Client: My target is the uncharacterized protein MG268 from Mycoplasma genitalium: MQLKKPHFQPNKIANCIVIGGMIALGKTTIANTLANHIQAAKVVCELETNDQLVELLLAKMYERSDELLYSPLFQLYFTLNRFGKYQNNCNTINPTIFDRSIFEDWLFAKHNIIRPAVFSYYNQLWNRLAKELVNKHGVPNLYVILDGDWKLFEKRLFMRNRKVEIDNFTKNQLYFQNLHRVYTGFMEAVCNDFGINYCIIDAKLPIVTIIKMILEKLKLQKLDWKFI

My starting nanobody is: QWQLVESGGGLVQAGGSLRLSCTASGFTFSTYLMAWYRQTAGNEREWVAFISRGGITAYAKSVKGRFTISRDNAKNTVYLQMNSLKPEDTAVYYCATADISGMRIQPSHWGQGTPVTVSS

Modelled complex:
């Protein structure tokens, strides 16, 4: 995807915040903690815990059956799921905090859809869906992009189980390293292209500091939200 | 702290059976997808079996029809019933969560492993 300057069209505001970032940077914890500081805010999680289709697709991915078919289907399902979650949960009376969003899905799809022709069709679909959401529901009030160096990512991932780090390292290391290298720059470009207000926050900072920084940026917007 | 503890490994003759258990504590087991892996010396861990929260299962081709994964959420335990064992099944067996992170399967919790030796 080649990102360009936004069009001159005015951007609607969707009464929501997105917490983005690479894995293991604390997105879910920050989203939940932030919700405690905004009256009546709700959090929309990245993944449904009892989604049977997700479980079936995972089984196929574990079996490595026809990866050329199931990897694009898995990616497309998550993109459609995030499209639906944004559509159904933004622009409500109460603020919504999303744990990741459709605006990030392009990057993951680029790294997971192996065949360029198949990715080209995904790209067309993603652009149509993203434009539809912006046109009908608006952009987030703020996109929080959590950033950290590779050492921080490794430390937080490896804190959970030292032994597993070796096995996952050889299988997923290059994938996560490639994503980490480009994630923040990609998210800046997408936010600029869609006219989304964003901030980049160092994930090494204490959570209290991160929340304070987010709240300060939100208070500069003329929002009807009650901050606690 | 979270913990996954495997048990049931040991020495068995070819053609025999073993049942591995993996008991979880310190996290909400019922919300996790679970998998078994195995590792021989000098090699990467290989996936063996997967079980979803709702009981959907998948197996590596090398064990399909011989191994059965199951779970008991009330006991916070996942099982691997291994039948018709072959010397090639000799490995250290690990249970793990089957989390998704960044659109990839990325286990967040691993057990310490239980060794299985299948003699000819």
């Amino acid at each position: 995807m080649q990102l360009k300057k936004p069009h001159f069209q005015p951007n609607k505001i969707a009464n929501c915040i997105v917490i983005g970032g690479m894995i293991a940077l604390g997105k879910t914890t920050i989203a939940n903690t932030l919700a405690n500081h905004i009256q009546a805010a709700k959090v929309v999680c990245e993944l449904e815990t009892n989604d049977q289709l997700v479980e079936l697709l995972l089984a196929k991915m574990y079996e490595r059956s026809d990866e050329l078919l199931y990897s694009p289907l898995f990616q497309l399902y998550f993109t459609l799921n995030r499209f639906g979650k944004y559509q159904n949960n933004c622009n409500t009376i109460n603020p919504t905090i999303f744990d990741r969003s459709i605006f990030e899905d392009w990057l993951f799809a680029k790294h997971n859809i192996i065949r360029p022709a198949v990715f080209s069709y995904y790209n067309q679909l993603w652009n149509r869906l993203a434009k539809e959401l912006v046109n009908k529901h608006g952009v987030p009030n703020l996109y929080v992009i959590l950033d950290g160096d590779w050492k921080l990512f490794e430390k937080r991932l490896f804190m959970r189980n030292r032994k597993v780090e070796i096995d996952n390292f050889t299988k997923n290391q290059l994938y996560f390293q490639n994503l980490h290298r480009v994630y923040t720059g990609f998210m800046e470009a997408v936010c600029n292209d869609f006219g989304i207000n964003y901030c980049i926050i160092d994930a090494k900072l204490p959570i209290v500091t991160i929340i304070k920084m987010i709240l300060e940026k939100l208070k500069l917007q003329k929002l009807d939200w009650k901050f606690i | 702290q979270w913990q996954l503890v495997e048990s049931g490994g040991g020495l068995v003759q070819a053609g025999g059976s073993l049942r591995l258990s993996c008991t979880a504590s310190g996290f909400t087991f019922s919300t996790y997808l679970m998998a078994w892996y195995r590792q021989t010396a000098g090699n990467e861990r290989e996936w063996v079996a997967f079980i979803s929260r709702g009981g959907i299962t998948a197996y590596a081709k090398s064990v399909k029809g011989r191994f059965t994964i199951s779970r008991d959420n009330a006991k916070n335990t996942v099982y691997l019933q291994m039948n018709s064992l072959k010397p090639e099944d000799t490995a250290v067996y690990y249970c793990a969560t089957a989390d998704i992170s960044g659109m990839r399967i990325q286990p967040s919790h691993w057990g310490q492993g239980t060794p299985v030796t299948v003699s000819s």

Where does it sit?

Consultant: Numbering sequentially along each chain, its CDR2 lies against the target helix carrying Glu55, Leu58 and Tyr62. CDR3 reaches into a pocket lined by target Phe74, Phe78, Phe108 and Tyr175, with polar residues among them. All structures and binding outcomes here are computed predictions, not measurements.

Client: What about Leu33Lys + Gly102Glu + Ser108Thr in the binder?

Consultant: Leu33 in CDR1 grazes target Glu55 and Leu58. In CDR3, the Gly102 backbone hydrogen-bonds to target Tyr175, and Ser108 rests on target Arg160. The variant is predicted to be harmful. Glu102 gains a salt bridge to target Arg100 and Lys33 meets target Leu58, but Thr108 loses the Arg160 contact. No single substitution can be blamed.

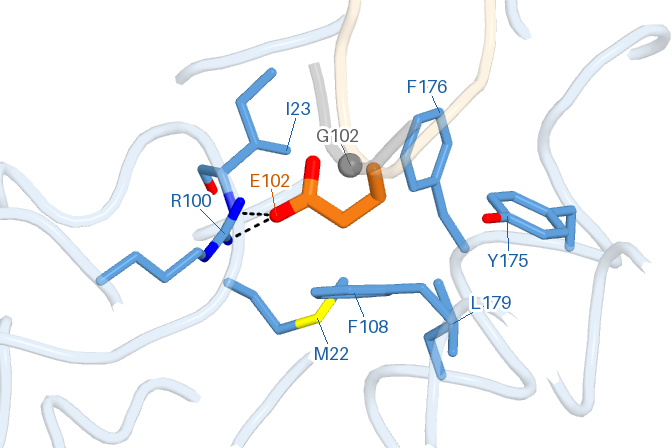
Gly102Glu, with the old residue gray, the new orange, and target residues including Ile23, Arg100 and Tyr175 blue. Only one of the repeated predictions is pictured each time, with dashes for its possible hydrogen bonds; the discussion ignores those that don't recur across predictions.

Client: And Phe29Ile + Ala98Gly + Met103Gly?

Consultant: Phe29 in CDR1 has no lasting contact. In CDR3, Ala98 touches target Tyr62, while Met103 sits among target Phe74, Gln75, Phe78 and Phe108. This is predicted to be harmless but no better, so the starting design stays. Both glycines give up packing, while Ser101 gains a hydrogen bond to target Arg100, which may help compensate.

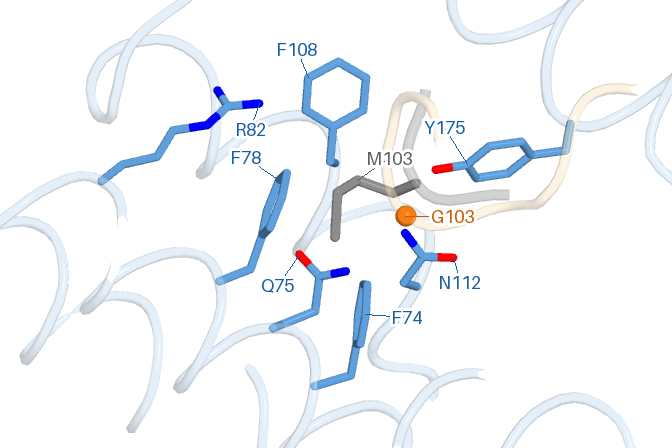
Met103Gly beside target Phe74, Gln75, Phe78 and Phe108.

Client: How does Ala58Tyr + Met103Val + Arg104His fare?

Consultant: Ala58 in CDR2 touches target Ala59 and Glu63, and Met103 occupies the pocket. Its neighbor Arg104 hydrogen-bonds to target Asn112 and lies against target Tyr175. The combination is predicted to be very harmful. No reliable bound arrangement emerges, leaving no new contacts to explain why.

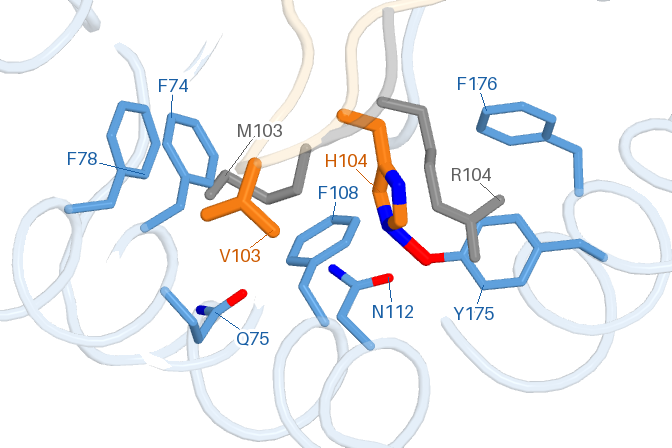
Met103Val + Arg104His with target Phe78, Phe108, Asn112 and Tyr175.

Client: What of Leu33Tyr + Tyr59Asn + Ser101Phe?

Consultant: Leu33 skims the target helix, Tyr59 in CDR2 brushes target Glu63, and Ser101 in CDR3 touches target Ile23. The predicted effect is slightly harmful. Tyr33 leans on the helix, the Asn59 backbone bonds to Glu63, and Phe101 adds target Leu157 and Phe176. However, binder Arg53 and Ile56 lose target Thr49 and Leu56 respectively, perhaps outweighing those gains.

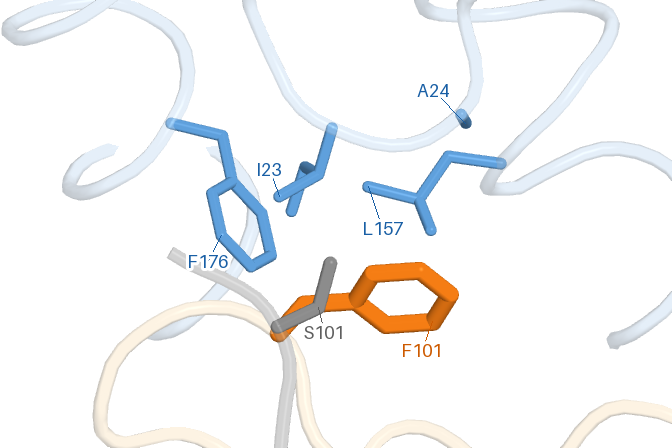
Ser101Phe near target Ile23, Leu157 and Phe176.

Client: And Leu33Lys + Arg53Ile + Met103Gln?

Consultant: Besides Leu33 at the helix and Met103 in the pocket, this replaces CDR2's Arg53, which bonds to the target Thr49 backbone and forms a salt bridge with target Glu55. It is predicted to be neutral and is not kept. The salt bridge goes, but Gln103 hydrogen-bonds to target Asp105 while touching Phe78 and Phe108, suggesting that the pocket accepts an amide.

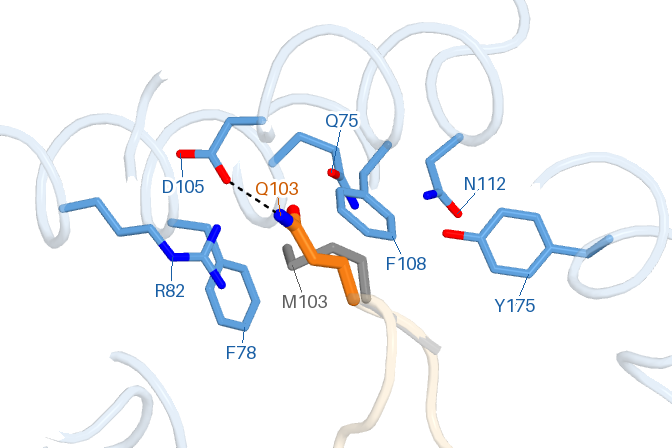
Met103Gln among target Phe78, Asp105 and Phe108.

Client: What does Arg104Ile do alone?

Consultant: It removes the side chain that engages target Asn112 and Tyr175, and is predicted to be severely harmful, with no dependable placement of the binder. Arginine probably matters for its reach and hydrogen-bonding tip, which isoleucine lacks. That also fits the earlier variant carrying the shorter histidine.

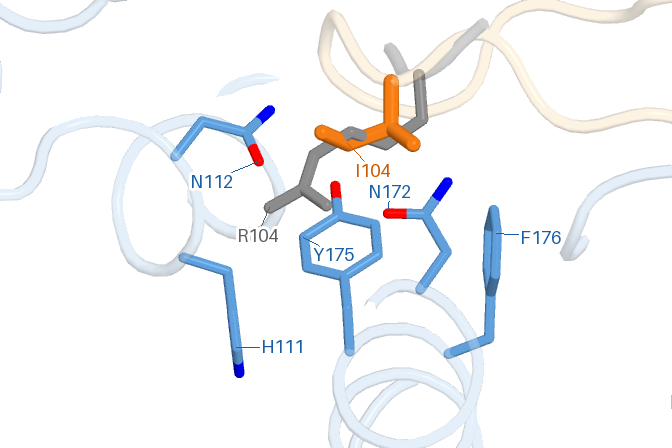
Arg104Ile beside target His111, Asn112 and Tyr175.

Client: How about Gly102Glu + Met103Asn + Ser108Thr?

Consultant: Gly102 offers only its backbone bond to target Tyr175, Met103 lies among the pocket's rings, and Ser108 touches target Arg160. This variant is predicted to be helpful and becomes the best design so far. Glu102 pairs with target Arg100 and bonds to the target Ile23 backbone, Asn103 bonds to target Gln75, and Thr108 stays on Arg160. Satisfying polar groups in the pocket is a plausible reason. Two of these substitutions also appear in the harmful first variant, so having Asn103, keeping Leu33, or both seems to matter.

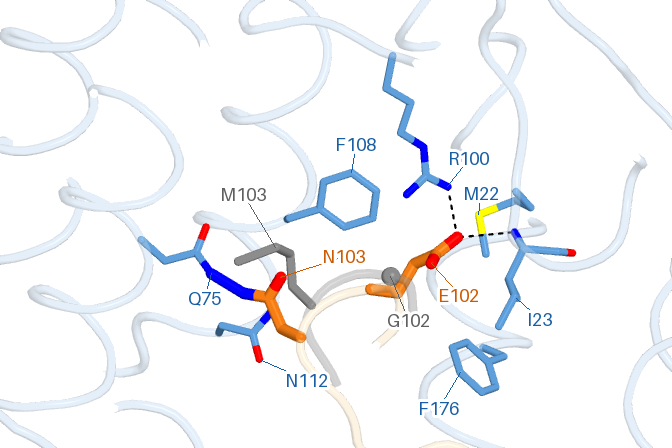
Gly102Glu + Met103Asn with target Ile23, Gln75, Arg100 and Asn112.

Client: On that design, what about Gly54His + Ser101Leu + Ile105Pro?

Consultant: Gly54 in CDR2 hardly reaches target Glu55, and Ser101 touches target Ile23. Ile105 in CDR3 rests on target Leu58 and Tyr62, with backbone bonds to target Tyr62 and Asn172. Together the substitutions are predicted to be helpful, and all are carried forward. His54 hydrogen-bonds to Glu55, Leu101 adds target Phe176, and Pro105 nestles against target Leu58, Met61 and Phe74. Added nonpolar contact and a stiffer loop may contribute, but the binder also shifts, and the credit cannot be divided.

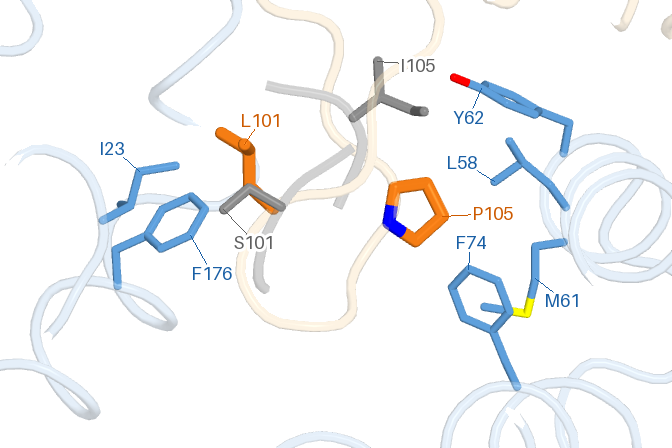
Ser101Leu + Ile105Pro with target Ile23, Leu58, Met61, Phe74 and Phe176.

Client: And Ala98Ile?

Consultant: Ala98 sits against target Tyr62. The swap is predicted to be harmless, without benefit, so alanine stays. Ile98 only grazes target Leu58 and Tyr62. Framework Glu44 gains a salt bridge to target Lys171 while binder Arg53 loses its own to target Glu55, possibly an even trade.

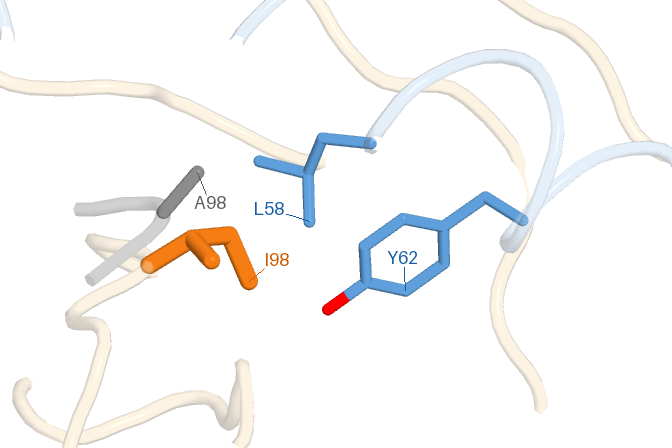
Ala98Ile beside target Leu58 and Tyr62.

Client: What happens with Leu33Tyr + Glu102Ile + His109Asn?

Consultant: Leu33 now touches target Glu55, Glu102 holds target Arg100 and the Ile23 backbone, and His109 in CDR3 brushes target Glu165. The set is predicted to be harmful. Ile102 still contacts target Met22, Ile23 and Phe108, but loses the salt bridge and the bond to Ile23. Nonpolar bulk probably cannot replace the carboxylate, though the other substitutions may share the blame.

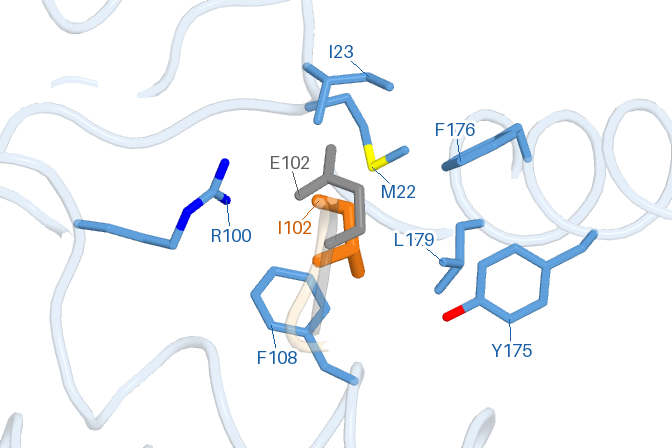
Glu102Ile among target Met22, Ile23, Arg100 and Phe108.

Client: And Ala98Met?

Consultant: Again, the alanine's partner is target Tyr62. This one is predicted to be slightly helpful and joins the best design so far. Met98 keeps that contact, while the binder's Tyr59 backbone bonds to target Glu63 and its Arg104 settles against target Asn112. A flexible chain may fit beside the ring better than branched isoleucine, or the gain may be indirect.

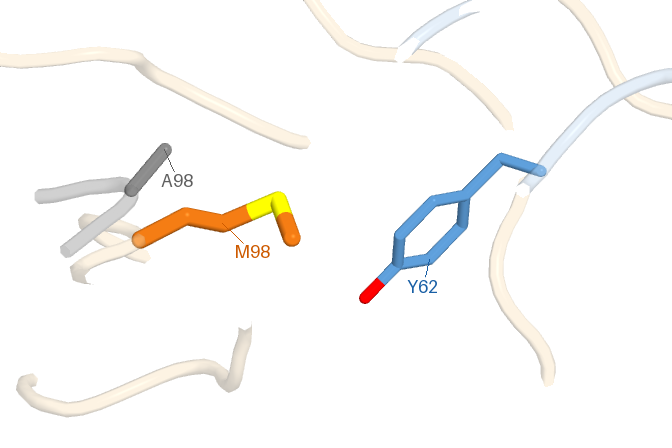
Ala98Met beside target Tyr62.

Client: What does Leu33Lys do alone?

Consultant: Leu33 makes only glancing contact with target Leu58 here. Lysine is predicted to be very harmful. It hydrogen-bonds to target Asn50 and the Thr49 backbone, but binder Phe50 loses target Ala59 and Tyr62. Accommodating the charge may disturb CDR2 packing. The cost seems to depend on context, since an earlier variant containing Lys33 is neutral.

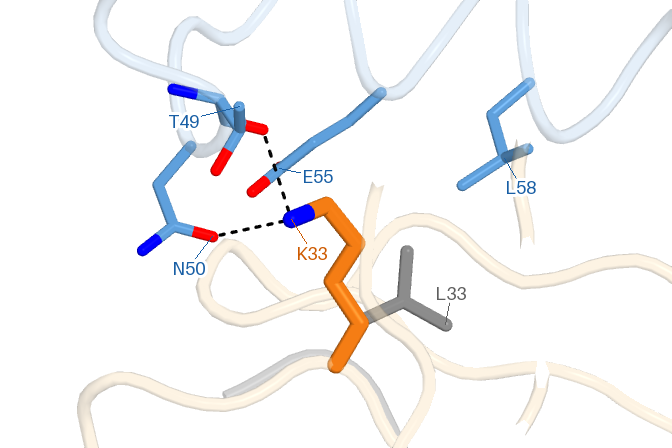
Leu33Lys near target Thr49, Asn50, Glu55 and Leu58.

Client: How about Leu33Phe + Met98Val + Ile100Phe?

Consultant: Leu33 skims target Leu58, Met98 touches target Tyr62, and Ile100 in CDR3 meets target Thr49, Phe74 and Phe78. A strongly harmful effect is predicted. Phe33 presses on the helix, Val98 keeps Tyr62, and Phe100 adds target Leu47, Val54 and Leu58. Binder Tyr59 and Arg104 lose the contacts gained with Met98. The rings may crowd the interface, but no cause is isolated.

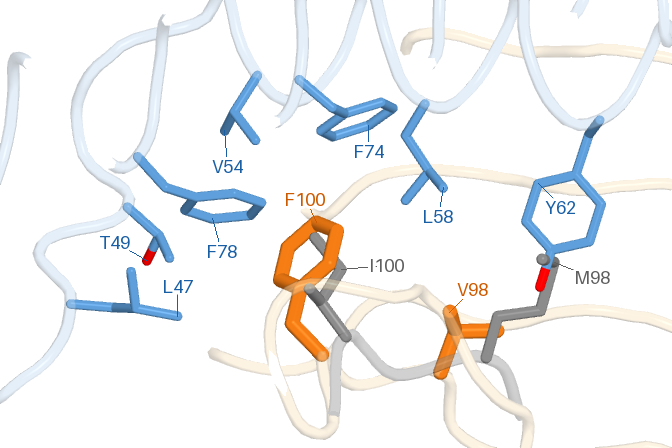
Met98Val + Ile100Phe with target Leu58, Tyr62, Phe74 and Phe78.

Client: And Glu102Asp + Gln106Ile + Thr108Ser?

Consultant: Glu102 bridges to target Arg100 and packs widely around it. Further along CDR3, Gln106 hydrogen-bonds to target Asn172 and Thr108 grazes target Val164. This is predicted to be harmful. Asp102 keeps the salt bridge but no longer packs against target Met22, Tyr175 or Leu179, and Ile106 loses the Asn172 bond. Either the shorter reach or the missing amide could be responsible.

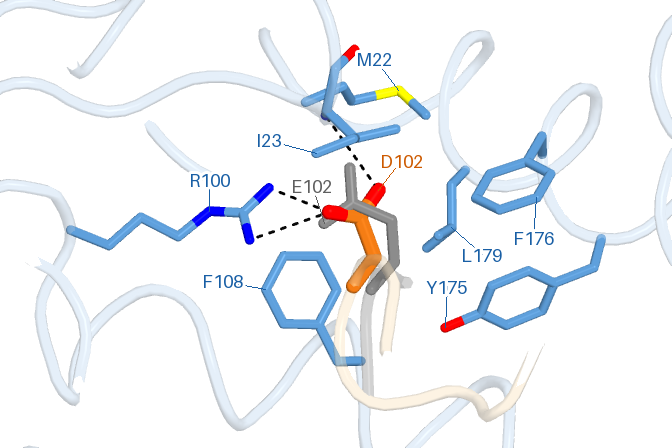
Glu102Asp among target Met22, Arg100, Tyr175 and Leu179.

Client: Which design is best overall?

Consultant: The one carrying Gly54His + Ala98Met + Ser101Leu + Gly102Glu + Met103Asn + Ile105Pro + Ser108Thr. Its interface is modelled with confidence, and its predicted binding is far better than at the start: QWQLVESGGGLVQAGGSLRLSCTASGFTFSTYLMAWYRQTAGNEREWVAFISRHGITAYAKSVKGRFTISRDNAKNTVYLQMNSLKPEDTAVYYCATMDILENRPQPTHWGQGTPVTVSS

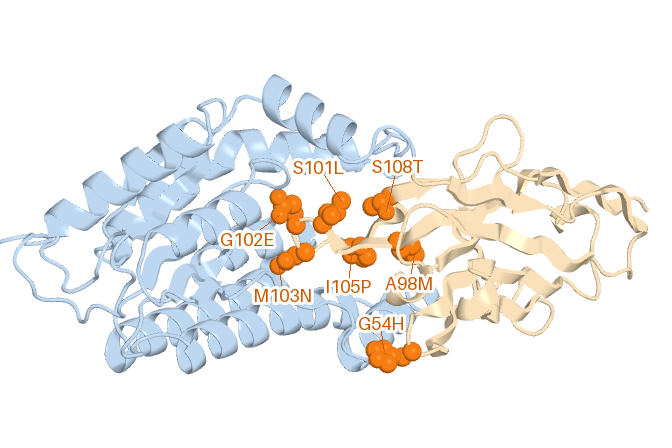
The final complex, with the target pale blue, the binder pale orange and the substituted side chains as orange spheres.

Client: So what does this target want from a binder?

Consultant: The predictions favor a CDR3 that satisfies the polar groups within an aromatic pocket. That means a long acid at 102 for target Arg100, an amide at 103 for target Gln75 and Asp105, arginine at 104 for target Asn112 and Tyr175, and glutamine at 106 for target Asn172. Around these, nonpolar Met98, Ile100, Leu101 and Pro105 cover the target's rings. In CDR2, Ser52 and His54 hydrogen-bond to target Glu55, while Phe50 lies along the same helix.

Most of these preferences rest on modelled contacts and combined substitutions. The clearest predicted warnings are against losing Arg104 and against putting lysine at 33 in the final design. Aromatic residues at 33 also appear only in variants that fare worse, so be wary of new contacts that come at the expense of existing ones.